Interviewer: What chemical problem does this site on the bacterial BrnT family toxin pose?

Designer: It mixes hydrophobic side chains with acidic residues and exposed backbone. A binder has to cover the greasy parts without stranding polar groups away from water.

Interviewer: The target sequence is: MLEFEWDDEKAASNLTKHGVAFADAKRLFDDIHALHYSDRSMDYEEERFIGIGIVNGLVLTVVYTERGDRIRLISARKATRHEQKAYDQARQD

The starting nanobody is: QLQLVESGGGLVQAGGSMRLSCAASRNIYDMYIGWHRQAPGKQRELVAKIFGRIKSAADSVKGRFTISRDNTKNTVYLQMNSLKVEDTAVYYCAAYFGPGLPQYWGQGTQVTVSS

A model of the two together, with the target as the first chain:
């Protein structure tokens, strides 16, 4: 069973900016078809990962990291058209 | 590049167990690895996936199939228990690296479940 954490101020900012609550976004991790891959940004001290998956009928993109045994949510937003296409393609393969 | 090689398939009686292996040509910890299967006349379907600590299985096999990883051997396993005739398929492992990057597939291994 996955355990989640996040910074409450970041969650509030994310809801304002993107319309996505982290409490909803964590359900992406229940989607067997969700795509996961390493974010190739410059943050060497802590690897970041990207998940693309469906929550309540809407494909989201979530940036997260691992903190011990927990998943730390960093940002969550609606998938871009490119990301949506990747999700749809992978689901058919 | 990446090579994936499946092994462990064969003939098994219904109710039996089998473990499939997906050996990768390099380190796999940060790889999304999925097990897929394709039965004759049917569409290929994802049955289980692993990425870091994230594991999941399709509803049709949940409780019977377990995915795991041995990073020291660069190998992902699919433990299949309580096998049913409808589990008969070619099983493939695949790796995904993100949008716009090629997905890599193994050659497949046949699993046949007899009644």
């Amino acid at each position: 069973m996955l355990e989640f954490e996040w910074d409450d101020e970041k969650a509030a900012s994310n809801l304002t900016k993107h319309g996505v609550a982290f409490a909803d976004a964590k359900r992406l991790f229940d989607d067997i078809h969700a795509l996961h891959y390493s974010d190739r940004s410059m943050d060497y001290e802590e690897e970041r990962f990207i998940g693309i998956g469906i929550v309540n009928g809407l494909v989201l993109t979530v940036v997260y990291t691992e903190r011990g045994d927990r998943i730390r949510l960093i940002s969550a937003r609606k998938a871009t058209r490119h990301e949506q296409k990747a999700y749809d393609q992978a689901r058919q393969d | 590049q990446l090579q994936l090689v499946e092994s462990g398939g064969g003939l098994v009686q219904a109710g039996g167990s089998m473990r499939l292996s997906c050996a990768a040509s390099r380190n796999i910890y940060d790889m999304y690895i999925g097990w897929h299967r394709q039965a004759p006349g049917k569409q290929r379907e994802l049955v289980a996936k692993i990425f870091g600590r994230i594991k999941s299985a399709a509803d049709s096999v949940k409780g019977r199939f377990t995915i795991s990883r041995d990073n020291t051997k660069n190998t992902v396993y699919l433990q299949m228990n309580s096998l049913k005739v409808e589990d008969t398929a070619v099983y493939y492992c695949a790796a995904y690296f993100g949008p716009g990057l090629p997905q890599y597939w193994g050659q497949g291994t046949q699993v046949t479940v007899s009644s």

How should I read the results?

Designer: Every structure and every effect on binding here comes from computation, not measurement. Numbering is sequential along each chain, with no antibody scheme. Each step is compared with the reference, the best design so far.

Interviewer: The first step swaps G to R at position 52 and R to I at position 53, in CDR2. What happens?

Designer: Binder G52 only grazes target E66, while R53 lies against L2 and I71, forms salt bridges with E66 and D69, and hydrogen-bonds to the G68 backbone. The result is a better predicted binder and becomes the reference. R52 pairs with target E47 and E66 and rests on F49, while I53 covers L2, E66, D69 and I71. Filling both positions may help, but neither swap can take the credit alone.

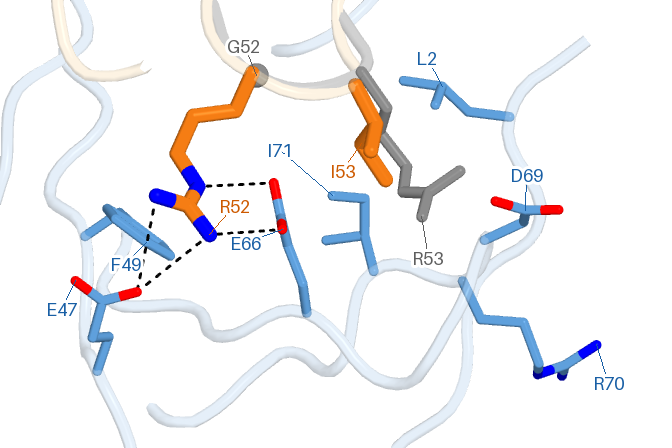
G to R at position 52 and R to I at position 53, old side chains gray and new orange, with target residues including L2, E47, F49, E66 and I71 in blue. Here and below, any dashes link polar atoms that lie close in one sampled model; some don't hold up in repeat predictions, and the text doesn't count them.

Interviewer: What about I to V at position 54?

Designer: Binder I54 nestles among target L2, F29, H36, Y64 and I71. Predicted binding is about the same, so the reference stays. Valine reaches only L2 and F29, apparently enough here.

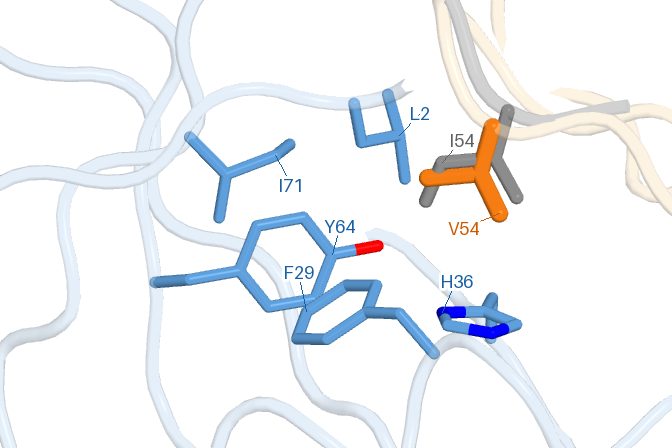
I to V at position 54, with target L2, F29, H36, Y64 and I71.

Interviewer: And S to I at position 56?

Designer: This CDR2 serine just brushes target I32. The prediction hardly moves, and serine stays. Isoleucine lies against target D30, D31 and I32, with no evident benefit from the extra contact.

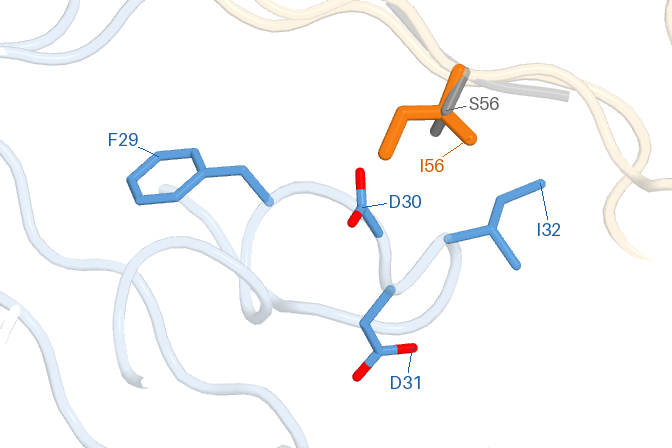
S to I at position 56, with target F29, D30, D31 and I32.

Interviewer: Suppose I to P at position 54 comes with G to E at position 98.

Designer: I54 occupies its hydrophobic patch, and G98 in CDR3 skims target Y37. This is a far poorer predicted binder and is dropped. Proline loses target L2 and I71, glutamate finds no lasting partner, and backbone hydrogen bonds shift elsewhere. Either adding proline or removing glycine could distort a loop.

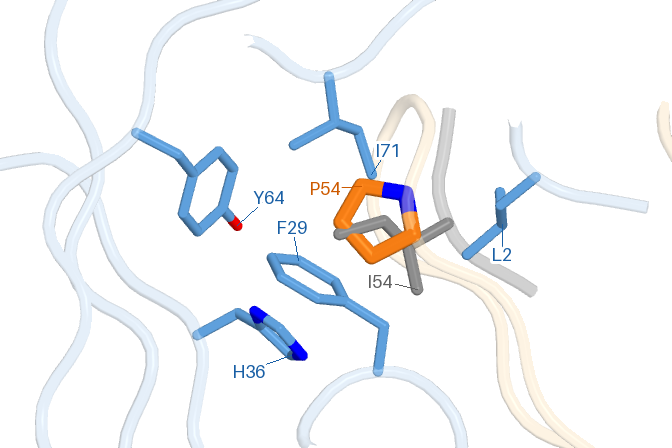
I to P at position 54, with target L2, F29, H36, Y64 and I71.

Interviewer: How does D to T at position 30 fare?

Designer: Binder D30, in CDR1, sits near the like charge of target E47. The variant is a comparable predicted binder and is not kept. Threonine just grazes target S38, and the repulsion it removes is probably minor.

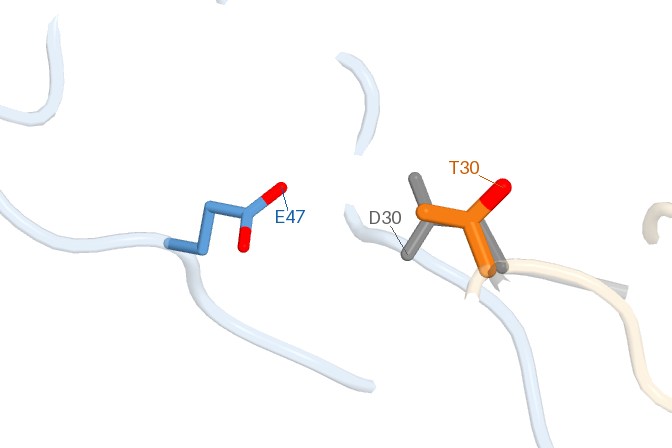
D to T at position 30, with target E47.

Interviewer: What of R to H at position 52 with G to F at position 98?

Designer: R52 bridges to target E47 and E66, while G98 scarcely meets Y37. The pair makes a far poorer predicted binder, so both are discarded. Histidine keeps target F49 and hydrogen-bonds to E66 but loses the salt bridges. F98 leans on target Y37, and binder Y96 leaves L35. The cause could lie in either loop.

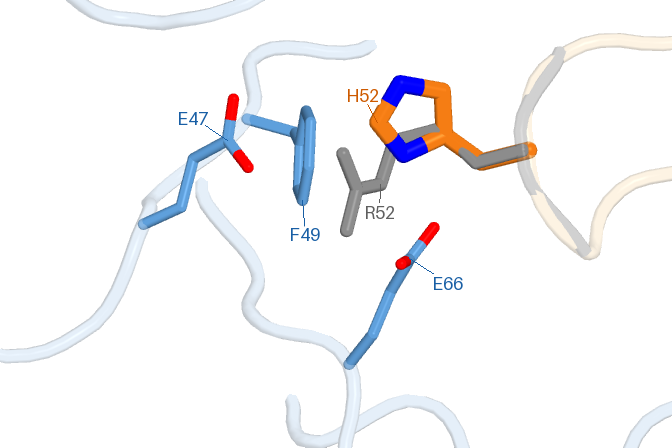
R to H at position 52, with target E47, F49 and E66.

Interviewer: Within CDR3, what about Y to L at position 96 and F to M at position 97?

Designer: Y96 rests on target L35, and F97 lightly touches Y37. That gives a poorer predicted binder, and the reference holds. Neither replacement keeps a steady target contact, suggesting that one or both rings help seat this loop.

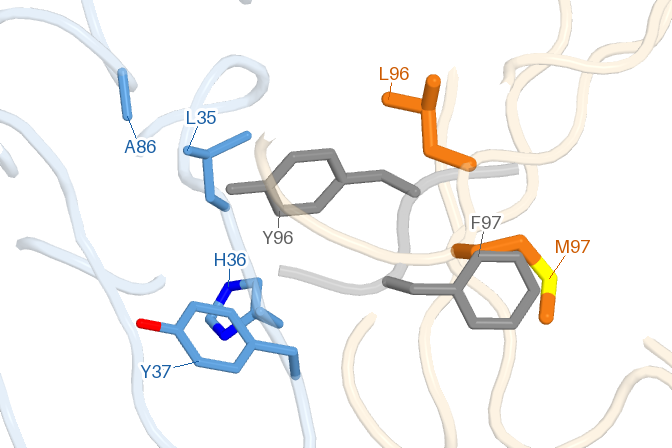
Y to L at position 96 and F to M at position 97, with target L35, H36, Y37 and A86.

Interviewer: And A to Y at position 58?

Designer: This CDR2 alanine hardly reaches target I32. With tyrosine the design is a poorer predicted binder, so alanine stays. The ring does settle against I32, and the contacts don't explain the loss.

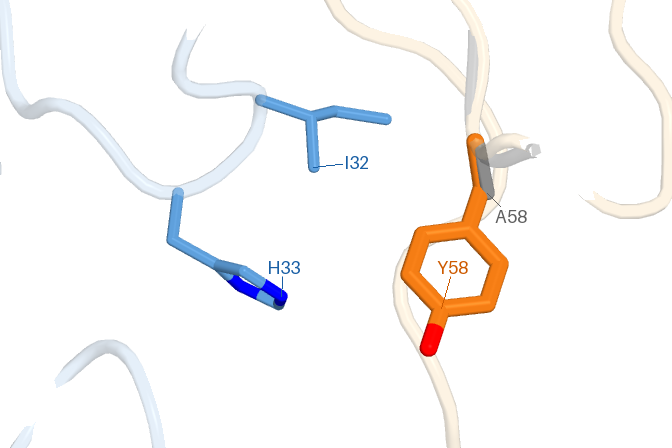
A to Y at position 58, with target I32 and H33.

Interviewer: What does K to L at position 49 do?

Designer: K49, in CDR2, lies along target I32 and hydrogen-bonds to the backbone of D31, I32 and A34. The swap yields a poorer predicted binder and is dropped. Leucine keeps the I32 contact but none of those bonds. Its branched, nonpolar tip may sit badly beside that polar backbone.

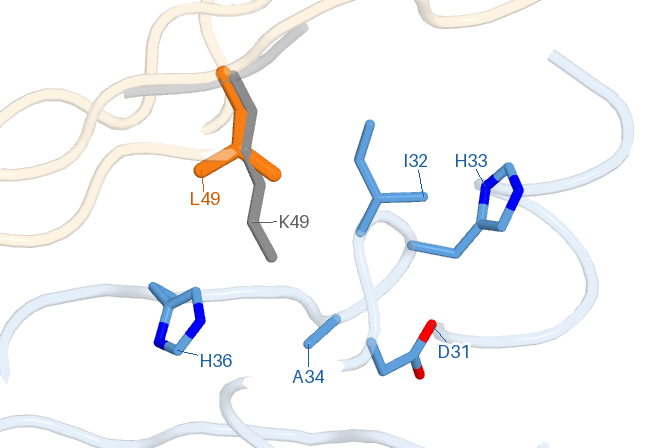
K to L at position 49, with target D31, I32, H33 and A34.

Interviewer: What if I to V at position 54 accompanies F to V at position 97?

Designer: I54 sits in the patch around target F29, and F97 skims Y37. This is a poorer predicted binder and is set aside. V54 again reaches only target L2 and F29, while V97 has no steady partner. Since the swap at 54 is neutral alone, suspicion falls on 97, where the ring may support CDR3's shape.

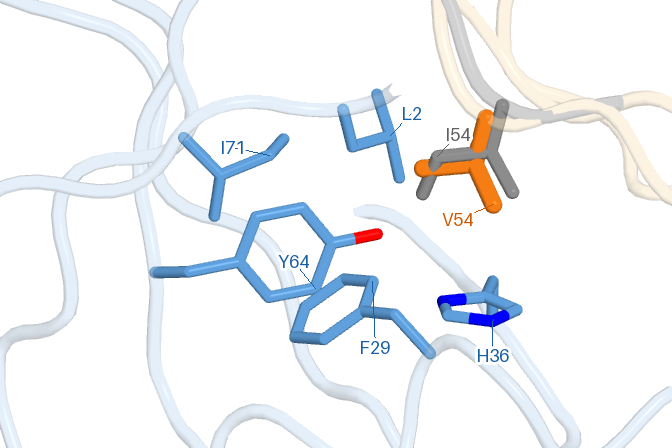
I to V at position 54, with target L2, F29, H36, Y64 and I71.

Interviewer: How about D to G at position 30?

Designer: Binder D30 still lies near target E47. Predicted binding is essentially unchanged, and aspartate remains. Glycine brushes target S38, and again the charge seems to matter little.

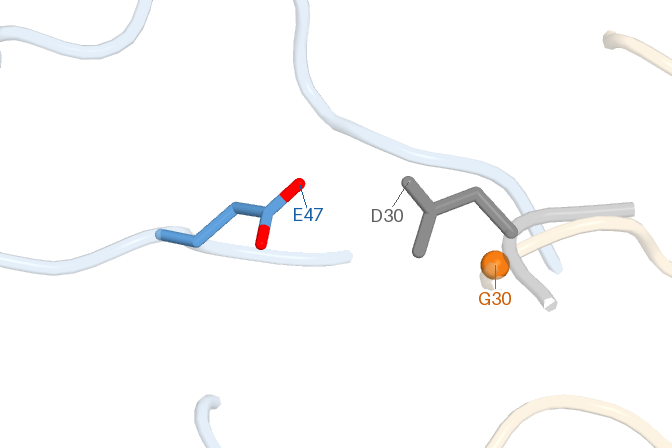
D to G at position 30, with target E47.

Interviewer: And Y to F at position 32 with G to P at position 98?

Designer: Binder Y32, in CDR1, touches target H36 and hydrogen-bonds to the A34 backbone, while G98 grazes Y37. Together the swaps make a poorer predicted binder, and neither is kept. F32 meets target L35 and H36, and P98 meets Y37, but binder Y96 loses L35 and K49 loses its bond to D31. Every variant replacing G98 does worse, hinting that glycine suits the loop, though each carries a second swap.

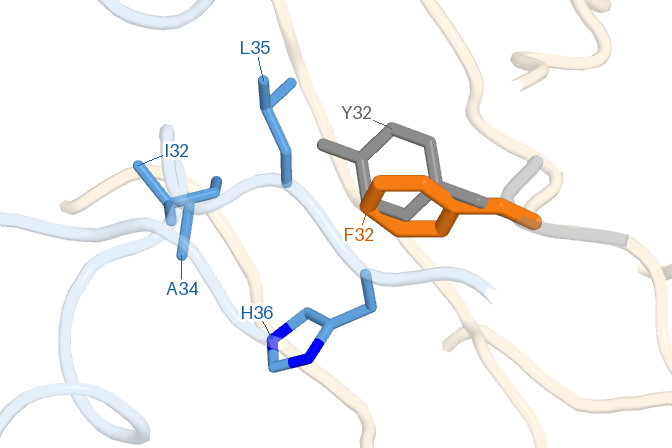
Y to F at position 32, with target I32, A34, L35 and H36.

Interviewer: What about Y to L at position 32?

Designer: Tyrosine starts with those same contacts to target A34 and H36. Leucine gives a better predicted binder, which becomes the reference. It rests on target L35, and binder S56 now settles against target I32. The hydrogen bond is evidently dispensable, and a smaller hydrophobic side chain may let the surfaces fit more closely.

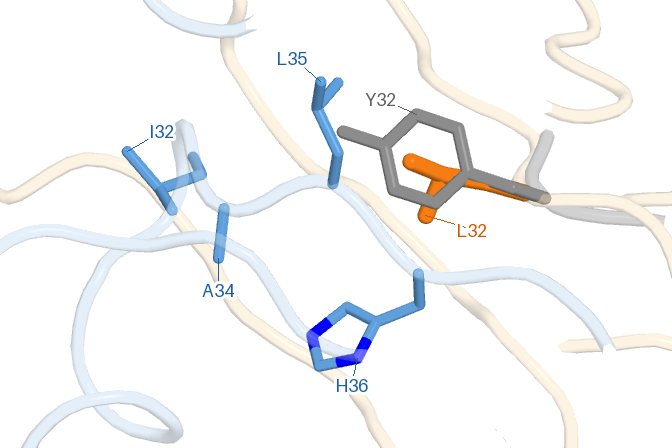
Y to L at position 32, with target I32, A34, L35 and H36.

Interviewer: What follows from S to N at position 56 and A to Y at position 57?

Designer: In CDR2, S56 lies against target I32, which A57 only brushes. The new design is a better predicted binder, and both swaps carry forward. N56 keeps I32 and adds a hydrogen bond to the target F29 backbone, while Y57 makes little contact. That bond is a plausible reason, though this step doesn't isolate it.

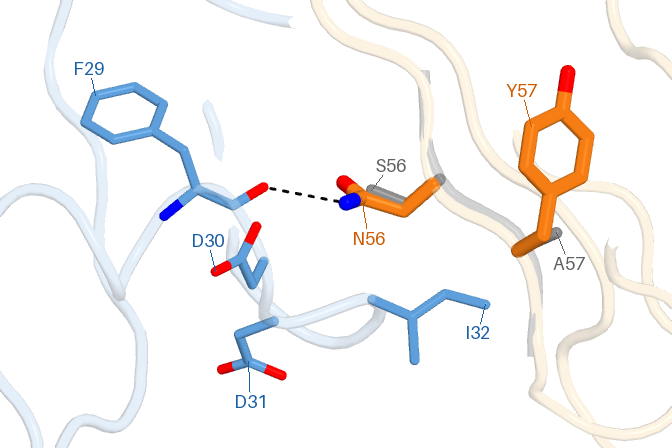
S to N at position 56 and A to Y at position 57, with target F29, D30, D31 and I32.

Interviewer: And Y to V at position 57?

Designer: Y57 only skims target I32. Valine makes an equivalent predicted binder, so tyrosine stays. The contact is just as faint, suggesting that the ring isn't needed.

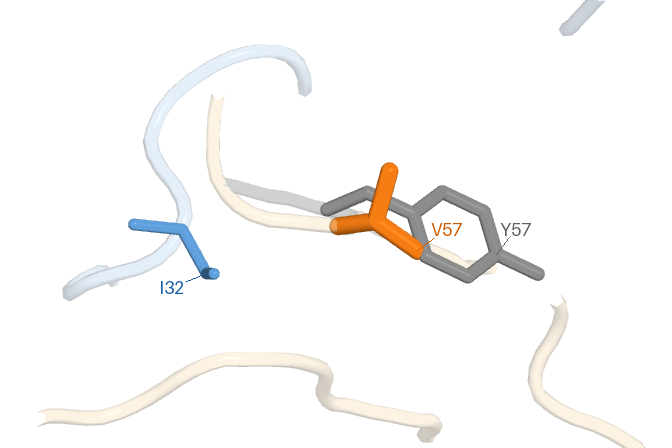
Y to V at position 57, with target I32.

Interviewer: How does Y to F at position 96 turn out?

Designer: Y96 lies across target L35 and Y37. The prediction is level, and the reference stands. Phenylalanine keeps both contacts, so the hydroxyl appears to add little.

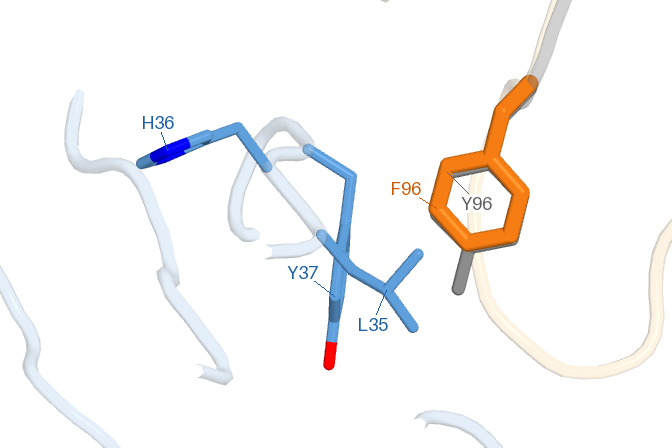
Y to F at position 96, with target L35, H36 and Y37.

Interviewer: What about K to P at position 49 with N to G at position 56?

Designer: Both old residues touch target I32 and hydrogen-bond to the target backbone. The outcome is a similar predicted binder, which is not adopted. Proline retains I32, glycine scarcely reaches it, and those bonds vanish. The contacts don't explain this tolerance, but it cautions against calling the bonds essential.

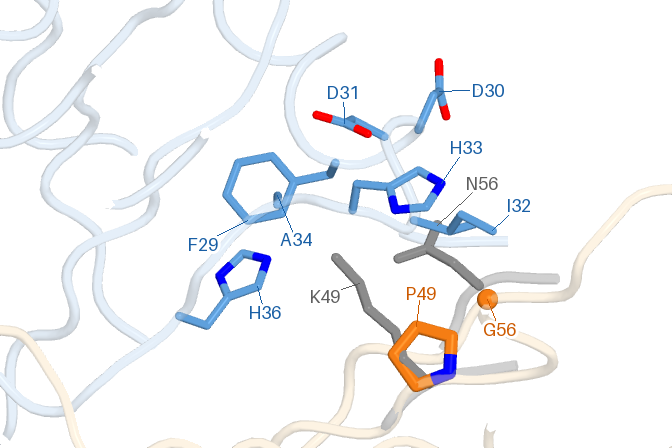
K to P at position 49 and N to G at position 56, with target F29, D31, I32 and A34.

Interviewer: And D to I at position 30?

Designer: In this reference, binder D30 forms a salt bridge with target R40. Predicted binding stays about level, so aspartate is retained. Isoleucine rests on target S38 instead, and the position seems permissive.

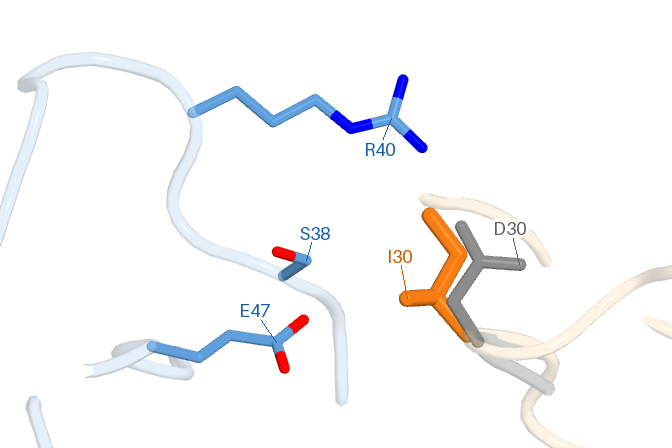
D to I at position 30, with target S38, R40 and E47.

Interviewer: What does R to F at position 52 do?

Designer: R52 pairs with target E47 and E66 and lies on F49. Phenylalanine gives a comparable predicted binder, leaving the reference in place. It contacts F49 and E66 without salt bridges, so covering this surface may matter more than charge.

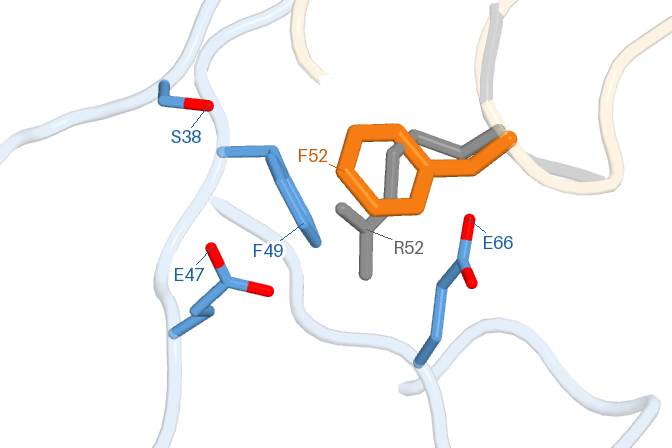
R to F at position 52, with target S38, E47, F49 and E66.

Interviewer: Which design comes out best overall?

Designer: The one carrying L32, R52, I53, N56 and Y57. It is a far better predicted binder than the start, with a confidently modelled interface.

Its sequence is: QLQLVESGGGLVQAGGSMRLSCAASRNIYDMLIGWHRQAPGKQRELVAKIFRIIKNYADSVKGRFTISRDNTKNTVYLQMNSLKVEDTAVYYCAAYFGPGLPQYWGQGTQVTVSS

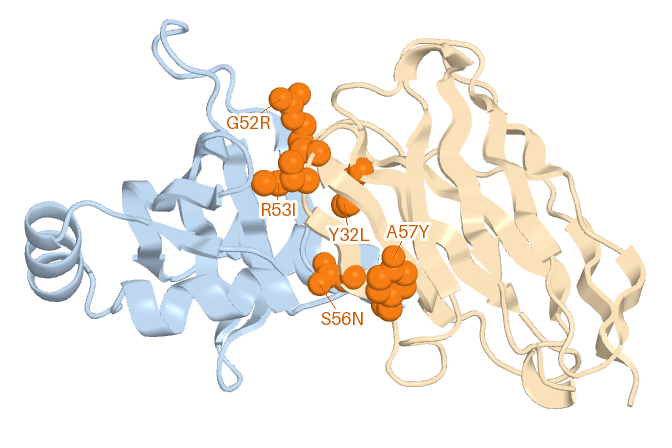
The whole final complex, target pale blue and binder pale orange, with side chains that differ from the start as orange spheres.

Interviewer: So what does this target want from a binder?

Designer: The predictions favor hydrophobic coverage led by CDR2. Binder F51, never varied, lies on target H36, Y37 and F49. Isoleucine at 53 and isoleucine or valine at 54 cover the patch around target L2, and a large residue at 52, arginine or phenylalanine, covers F49 and E66.

Against target L35, they favor leucine at binder position 32 and an aromatic ring at 96. Binder K49 and N56 suit the exposed target backbone, although their bonds can be lost together. Binder positions 30 and 57 tolerate variety.

They argue against leucine at 49, tyrosine at 58 and probably losing the ring at 97. Proline at 54, histidine at 52 and replacing G98 also look risky, though that evidence comes only from paired swaps.